# Side-chain requirements of a minibinder against ApaG

An exposed β-sheet poses an awkward chemical problem, because a binder must cover its nonpolar side chains without stranding the polar groups among them. The site considered here, on the Co2+/Mg2+ efflux protein ApaG from Oceanospirillum, consisted mostly of strands that mixed valine and isoleucine with small, hydroxyl-bearing and charged residues.

Target sequence: MTELTSPTTPEQPENVADLIAVSVEPRFIKAESSADKAQHVFSYRVTIKNGHASTVQVLGRYWKITDGNGSEEEVSGKGVVGEQPVIPSGEQYVYTSGAVFPTPIGFMQGHLELLDVDKGETFKVLVPTFRLAMPSILQ

Starting binder, 66 residues: RNITAEEFLARLTPERRRELKKILREGPESGDDKALMQRLADFARRNGIPESQYYDLGIQIIKAYQ

Folding the sequences together gives this model.
Amino acid sequence: MTELTSPTTPEQPENVADLIAVSVEPRFIKAESSADKAQHVFSYRVTIKNGHASTVQVLGRYWKITDGNGSEEEVSGKGVVGEQPVIPSGEQYVYTSGAVFPTPIGFMQGHLELLDVDKGETFKVLVPTFRLAMPSILQ
Amino acid sequence: RNITAEEFLARLTPERRRELKKILREGPESGDDKALMQRLADFARRNGIPESQYYDLGIQIIKAYQ
Repeated sequence: MTELTSPTTPEQPENVADLIAVSVEPRFIKAESSADKAQHVFSYRVTIKNGHASTVQVLGRYWKITDGNGSEEEVSGKGVVGEQPVIPSGEQYVYTSGAVFPTPIGFMQGHLELLDVDKGETFKVLVPTFRLAMPSILQ
Repeated sequence: RNITAEEFLARLTPERRRELKKILREGPESGDDKALMQRLADFARRNGIPESQYYDLGIQIIKAYQ
């Protein structure tokens, strides 16, 4: 009796972007927000962990930003808050940026563009939609 | 009339631009509210902006670096 099993392909990523972990922590900034002016200020802290064997460099970002009324806008450009950090294998980079919404809730999604420094090739790392919301409206 | 973020940013020296980017990039240590806009207000004051304009300028600056 010969048992045939289909060996699972080893866990080698097909896409280098899967080796980069991006996480985002948004926070509401109450003291800087004004509902009377329809201005709700948030910070968001981004952590970029390099699980790739190569050194990577953050080249830029793209955001699609959606407010609570469904109004959308796009932001893109070089760097993250004016920096293009180089992240060696196994290391991470953390930065904070801000966002302002006319509504007490909004959403951001997009990608970071990175350079594989060793290969000289660029690639994108998707950032799934994250919510920015005043704590009080989450009740 | 109030200065726009575009006008303000255009007149900063390279040293002042680096300082501003550091303020934005570092954010509040706890991730809470007043450190960012207080630091932006302090920056604006040190760069000759009247107090009445701090809030609106700070909001415009945040939007410029989203």

All structures and effects on binding were computed rather than measured, each outcome reflecting how a predicted interface was rated. The starting binder met ApaG through helices 2, 3 and 4 and its C-terminal residue. Each variant was built on, and compared with, the best design so far, termed the baseline. Mutations always refer to the binder.

## D32Q

Carrying D32Q, the modelled complex appeared less stable than the starting one, which remained the baseline. The loop residue D32 had only grazed target R27, yet the variant could not be placed reliably. So marginal a contact did not explain the loss.

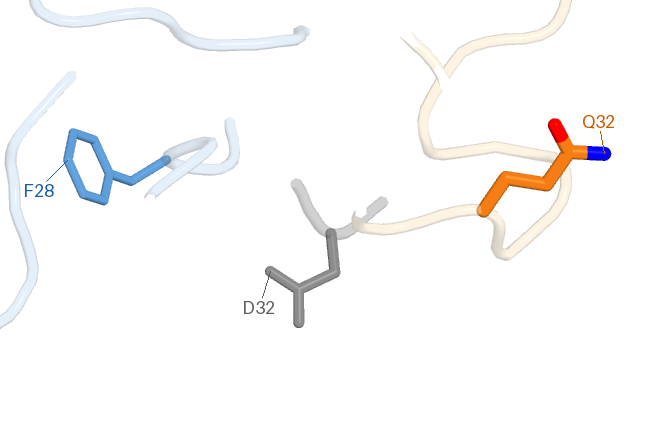
D32Q near target F28, overlaid on the earlier pose, with the old side chain gray, the new one orange and the target's residues blue. Dashes in these pictures mark polar contacts in a single prediction; only those that persist from model to model count as bonds in the text.

## P28L

The predicted affinity conferred by P28L exceeded that of the baseline. In helix 2, proline had scarcely reached target R45, whereas leucine lay against target S43, T96, S97 and G98. These small residues plausibly left room for a larger nonpolar group. Binder K21 gained a salt bridge to target E83, while L24 and R25 released target V81. P28L was carried forward.

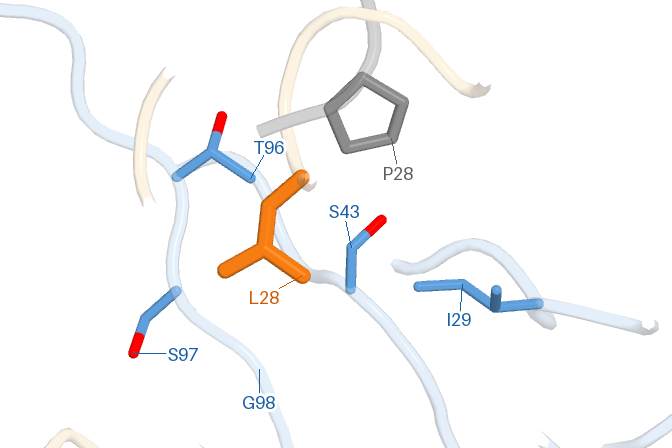
P28L with target S43, T96, S97 and G98.

## I59G

The I59G variant showed much poorer predicted binding and was discarded. From helix 4, I59 had rested on target Q39 and V100; with glycine, no dependable pose emerged. Removing the side chain presumably uncovered the valine and may also have loosened the helix.

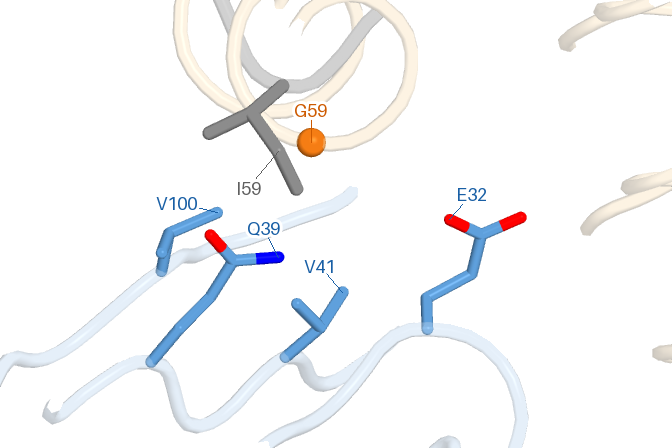
I59G with target Q39, V41 and V100.

## Q66A

By prediction, Q66A made little difference to binding, and it was not retained at this stage. The terminal glutamine had contacted target A99 and hydrogen-bonded to the V100 backbone. Alanine met target V75 instead and kept the backbone hydrogen bond to target R61, which binder A64 now also engaged. These exchanges may have cancelled out.

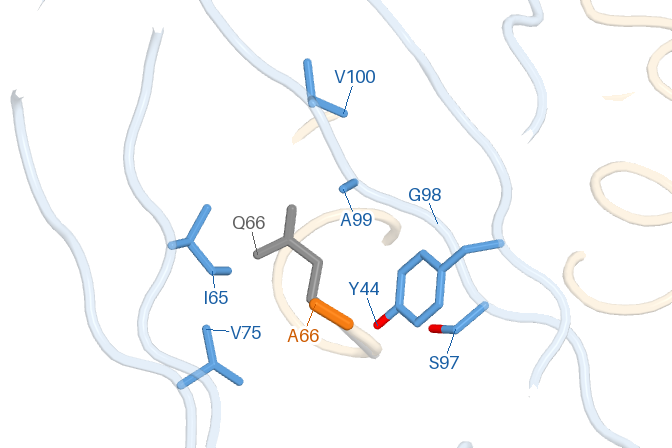
Q66A with target V75, A99 and V100.

## L28N

The computed outcome of L28N was strongly negative for binding, so leucine stayed. Its packing against target S43 and T96 to G98 gave way to an uncertain placement of the binder. Asparagine is similar in size but polar, and burying its amide was probably costly.

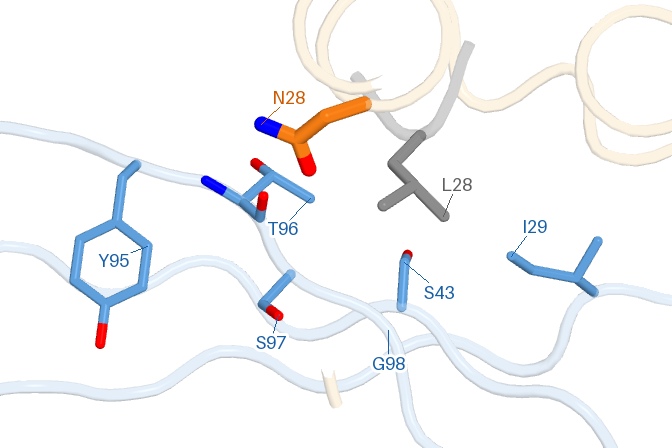
L28N, overlaid on the earlier pose, with target S43, T96, S97 and G98.

## Y55Q

The complex bearing Y55Q was predicted to be about as tight as the baseline, which was kept. In helix 4, tyrosine had leaned on target K37 and hydrogen-bonded to Q39; glutamine hydrogen-bonded to K37. Salt bridges also appeared from binder R25 to target E83 and from binder K63 to target E73, perhaps offsetting the missing ring.

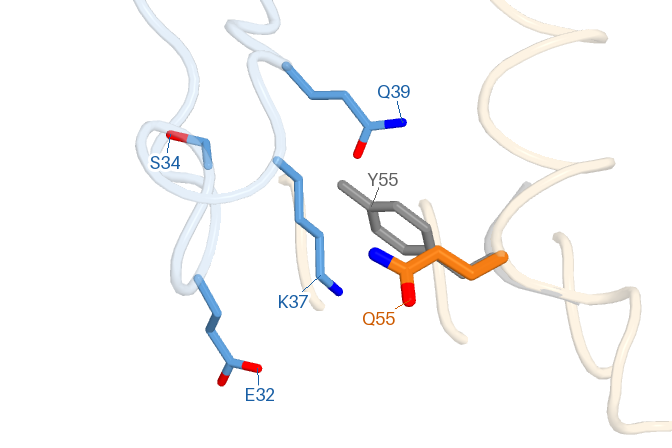
Y55Q with target K37 and Q39.

## K63H

With K63H, the modelled complex appeared far less stable, and the mutation was dropped. K63 in helix 4 had lain against target V100, but the histidine variant had no well-defined binding mode. Shorter and mostly uncharged, histidine may have lacked the reach and charge to engage the nearby target E73.

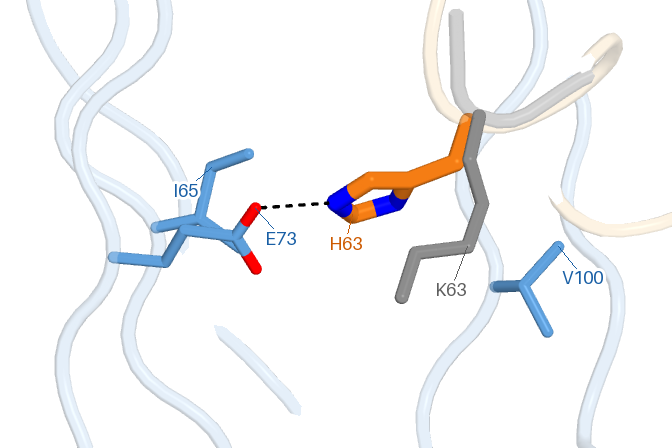
K63H with target I65, E73 and V100.

## D33L

The affinity computed for D33L far exceeded that of the baseline. In helix 3, aspartate had sat against target I29 and A31, whereas leucine contacted A31 and V41. Replacing a carboxylate among these nonpolar residues likely relieved a desolvation penalty. The variant became the baseline, despite losing contacts that included the hydrogen bond from binder Y55 to target Q39.

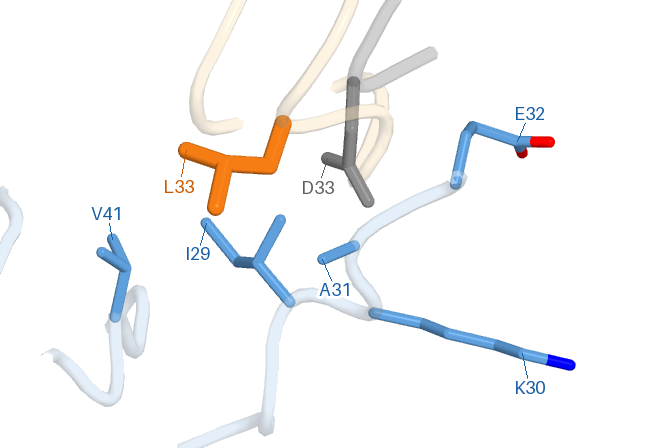
D33L with target I29, A31 and V41.

## K63M

The K63M variant showed much poorer predicted binding and was set aside. Methionine covered target V100 as lysine had, so that contact did not account for the difference. Together with K63H, the result suggested a need for positive charge near target E73, although this baseline showed no steady salt bridge there.

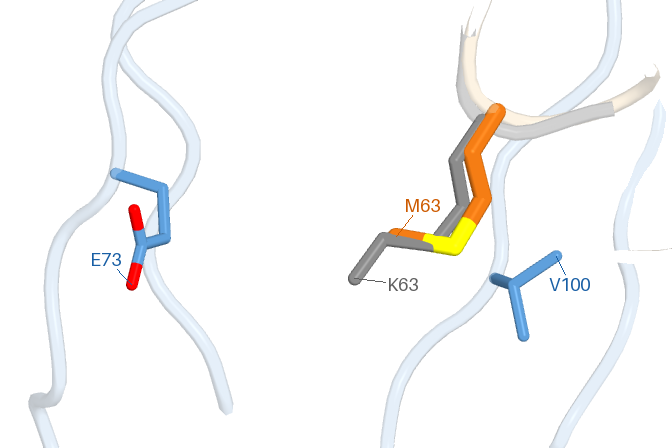
K63M with target E73 and V100.

## Y55N

Y55N was expected to impair binding, and tyrosine was kept. By now Y55 only brushed target Q39, and asparagine made no persistent contact. It may have been too short to reach the polar partners available to tyrosine or glutamine, though the contacts offered little evidence.

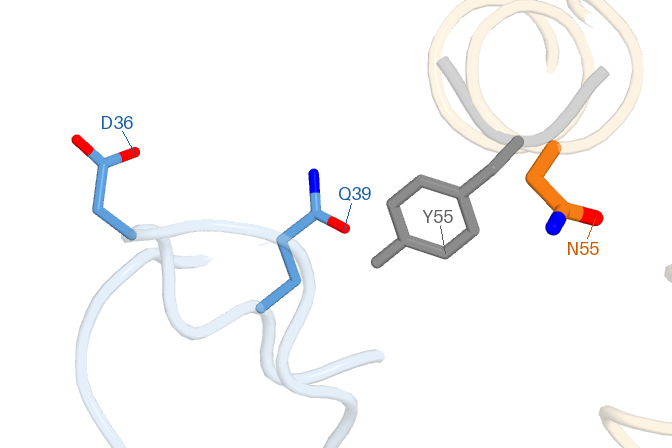
Y55N with target D36 and Q39.

## E29A

Against the baseline, the computed effect of E29A was strongly negative, and it was rejected. E29 in helix 2 had packed against target T96 and made a backbone hydrogen bond to target R27. Alanine retained only a glancing contact with T96. Because alanine offers the same backbone groups, the glutamate side chain may have helped position this end of the helix.

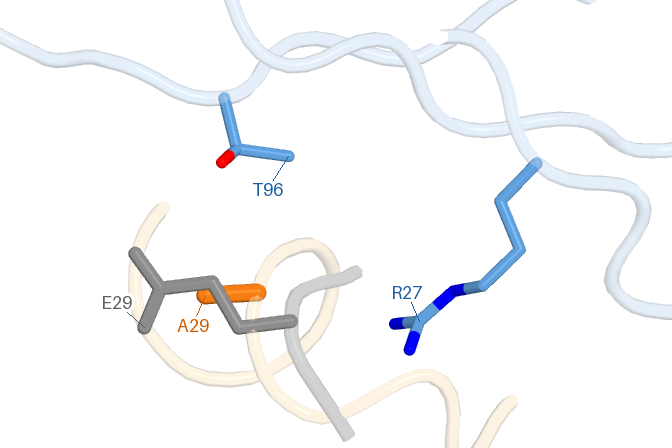
E29A with target R27 and T96.

## K21E

The complex bearing K21E was predicted to be tighter, and it became the baseline. In helix 2, lysine had hydrogen-bonded to the backbone of target G82 and paired with E83; glutamate simply rested on G82. Binder R25, however, now packed against target V81 and E83 and hydrogen-bonded to the V81 backbone. One helical turn away, glutamate may have steadied this arginine where lysine had repelled it.

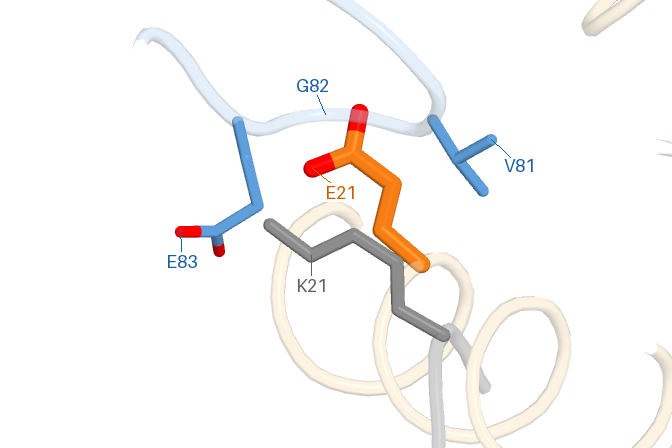
K21E with target V81, G82 and E83.

## E21N/G31I

Carrying E21N/G31I, the modelled complex appeared less stable, and neither mutation was kept. Asparagine preserved the contact with target G82. In the loop, glycine had skimmed target I29, and isoleucine only skimmed R27 and I29. Lost charge or reduced loop flexibility could have been responsible, but the two effects could not be separated.

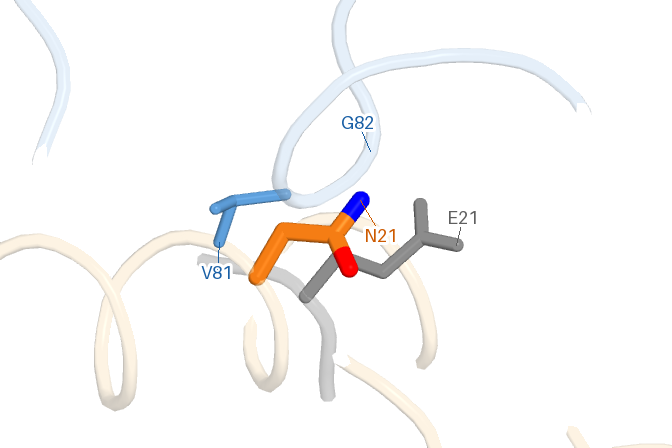
E21N with target V81 and G82.

## L28S

The predicted affinity with L28S trailed far behind the baseline, so leucine remained. Leucine had covered target S97 and G98, whereas serine contacted V81 and hydrogen-bonded to the T96 backbone. In this shifted arrangement, binder E21 and R25 lost their hold on target G82 and V81, respectively. As with asparagine, polarity seemed a poor substitute for nonpolar bulk.

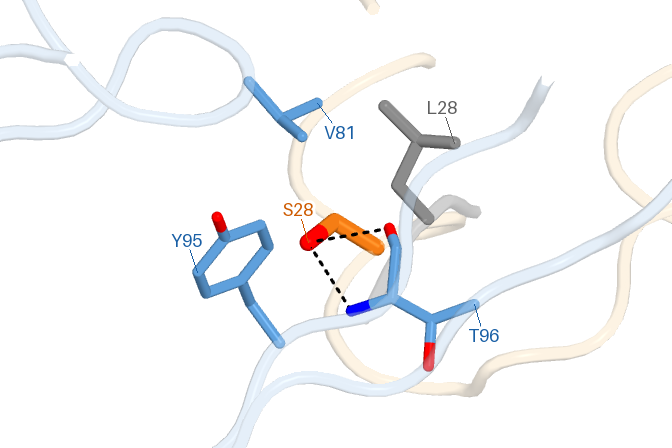
L28S with target V81, Y95 and T96, the old binder overlaid on the new pose.

## L28F/Q66A

The L28F/Q66A variant showed essentially unchanged predicted binding and was not adopted. Phenylalanine kept leucine's contacts with target S97 and G98 and added T96. Alanine traded target I65, A99 and V100 for V75. Since Q66A alone had been neutral, position 28 appeared to tolerate an aromatic ring.

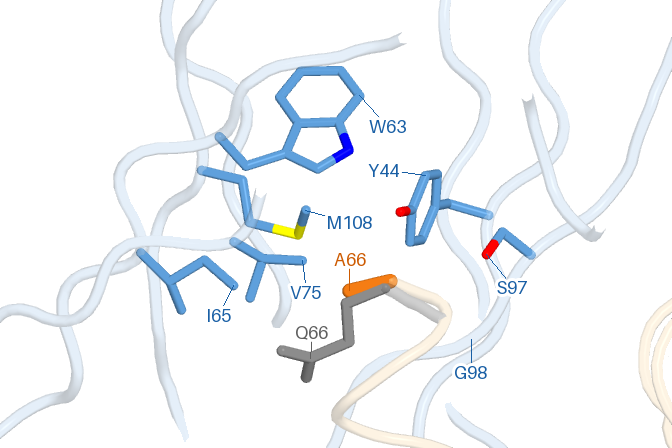
Q66A with target W63, I65 and V75.

## I62R

I62R was predicted to impair binding severely and was discarded. I62 in helix 4 had sat on target G98 and V100, and the arginine variant could not be positioned with confidence. A long, charged side chain was presumably ill suited to this close, nonpolar contact.

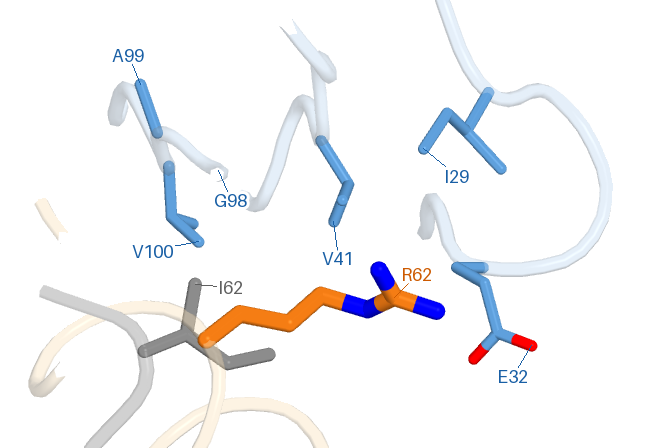
I62R with target G98, A99 and V100.

## L33W/Q66A

The computed outcome of L33W/Q66A was positive for binding, and both mutations entered the baseline. Tryptophan kept leucine's contacts with target K30 and V41, extended over I29 and E32, and hydrogen-bonded to E32. Alanine again met target V75, and binder E29 engaged target R27 and T96. The earlier neutrality of Q66A pointed to the indole, with its broad face and NH donor, although L33W was never examined alone.

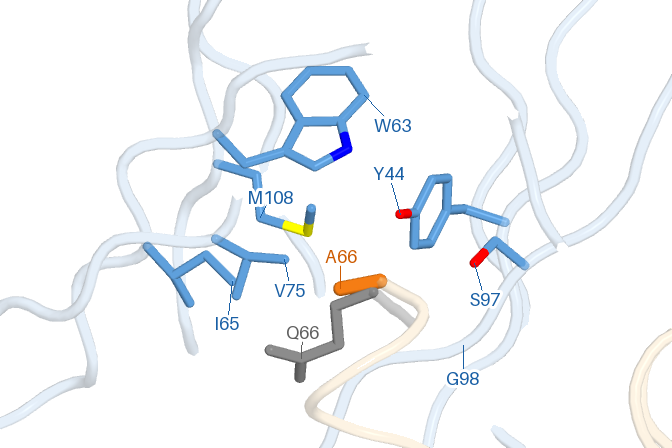
Q66A with target Y44, I65 and V75.

## I59L

The complex bearing I59L was predicted to differ little from the baseline, which stood. Leucine maintained the contact with target V100 and added Q39, while binder E29 lost its backbone hydrogen bond to target R27. Unlike glycine, either branched side chain seemed sufficient to cover the valine.

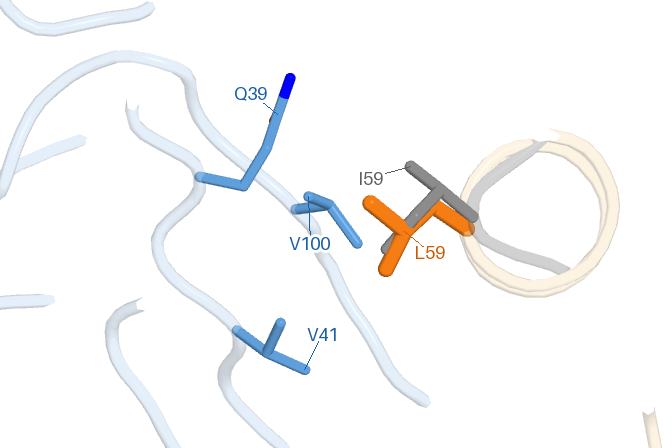
I59L with target Q39, V41 and V100.

## K21E/P28L/D33W/Q66A

The best design overall carried K21E/P28L/D33W/Q66A. It had a confidently modelled interface and was predicted to bind far better than the starting binder.

Final sequence: RNITAEEFLARLTPERRRELEKILREGLESGDWKALMQRLADFARRNGIPESQYYDLGIQIIKAYA

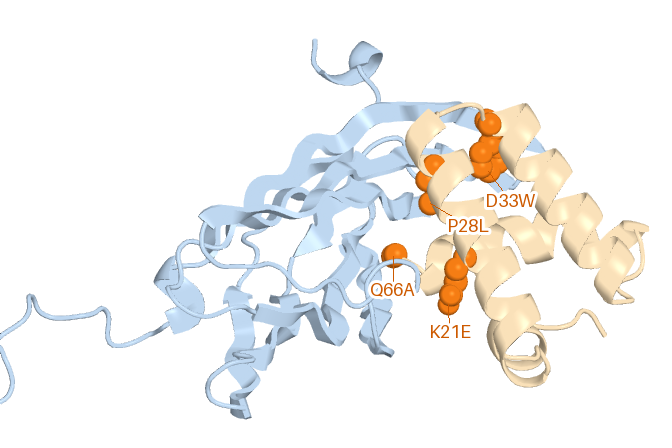
The final complex, with ApaG pale blue, the binder pale orange and the K21E/P28L/D33W/Q66A side chains as orange spheres.

The predictions favored nonpolar coverage of the target's strands. This meant leucine, or probably phenylalanine, at binder position 28 over target S97 and G98, and leucine or tryptophan at 33 beside target V41, with tryptophan ranking higher when paired with Q66A. Target V100 was best served by isoleucine or leucine at binder position 59 and isoleucine at 62.

Around this core, the predictions favored binder K63 near target E73, binder E29 beside target R27 and T96, and the binder's E21 and R25 at the target loop from V81 to E83. Position 66 accepted glutamine or alanine, and 55 accepted tyrosine or glutamine but fared worse with asparagine. The choices to avoid were proline or small polar residues at 28, alanine at 29, glutamine at 32, aspartate at 33, glycine at 59, arginine at 62, and histidine or methionine in place of the charged lysine at 63.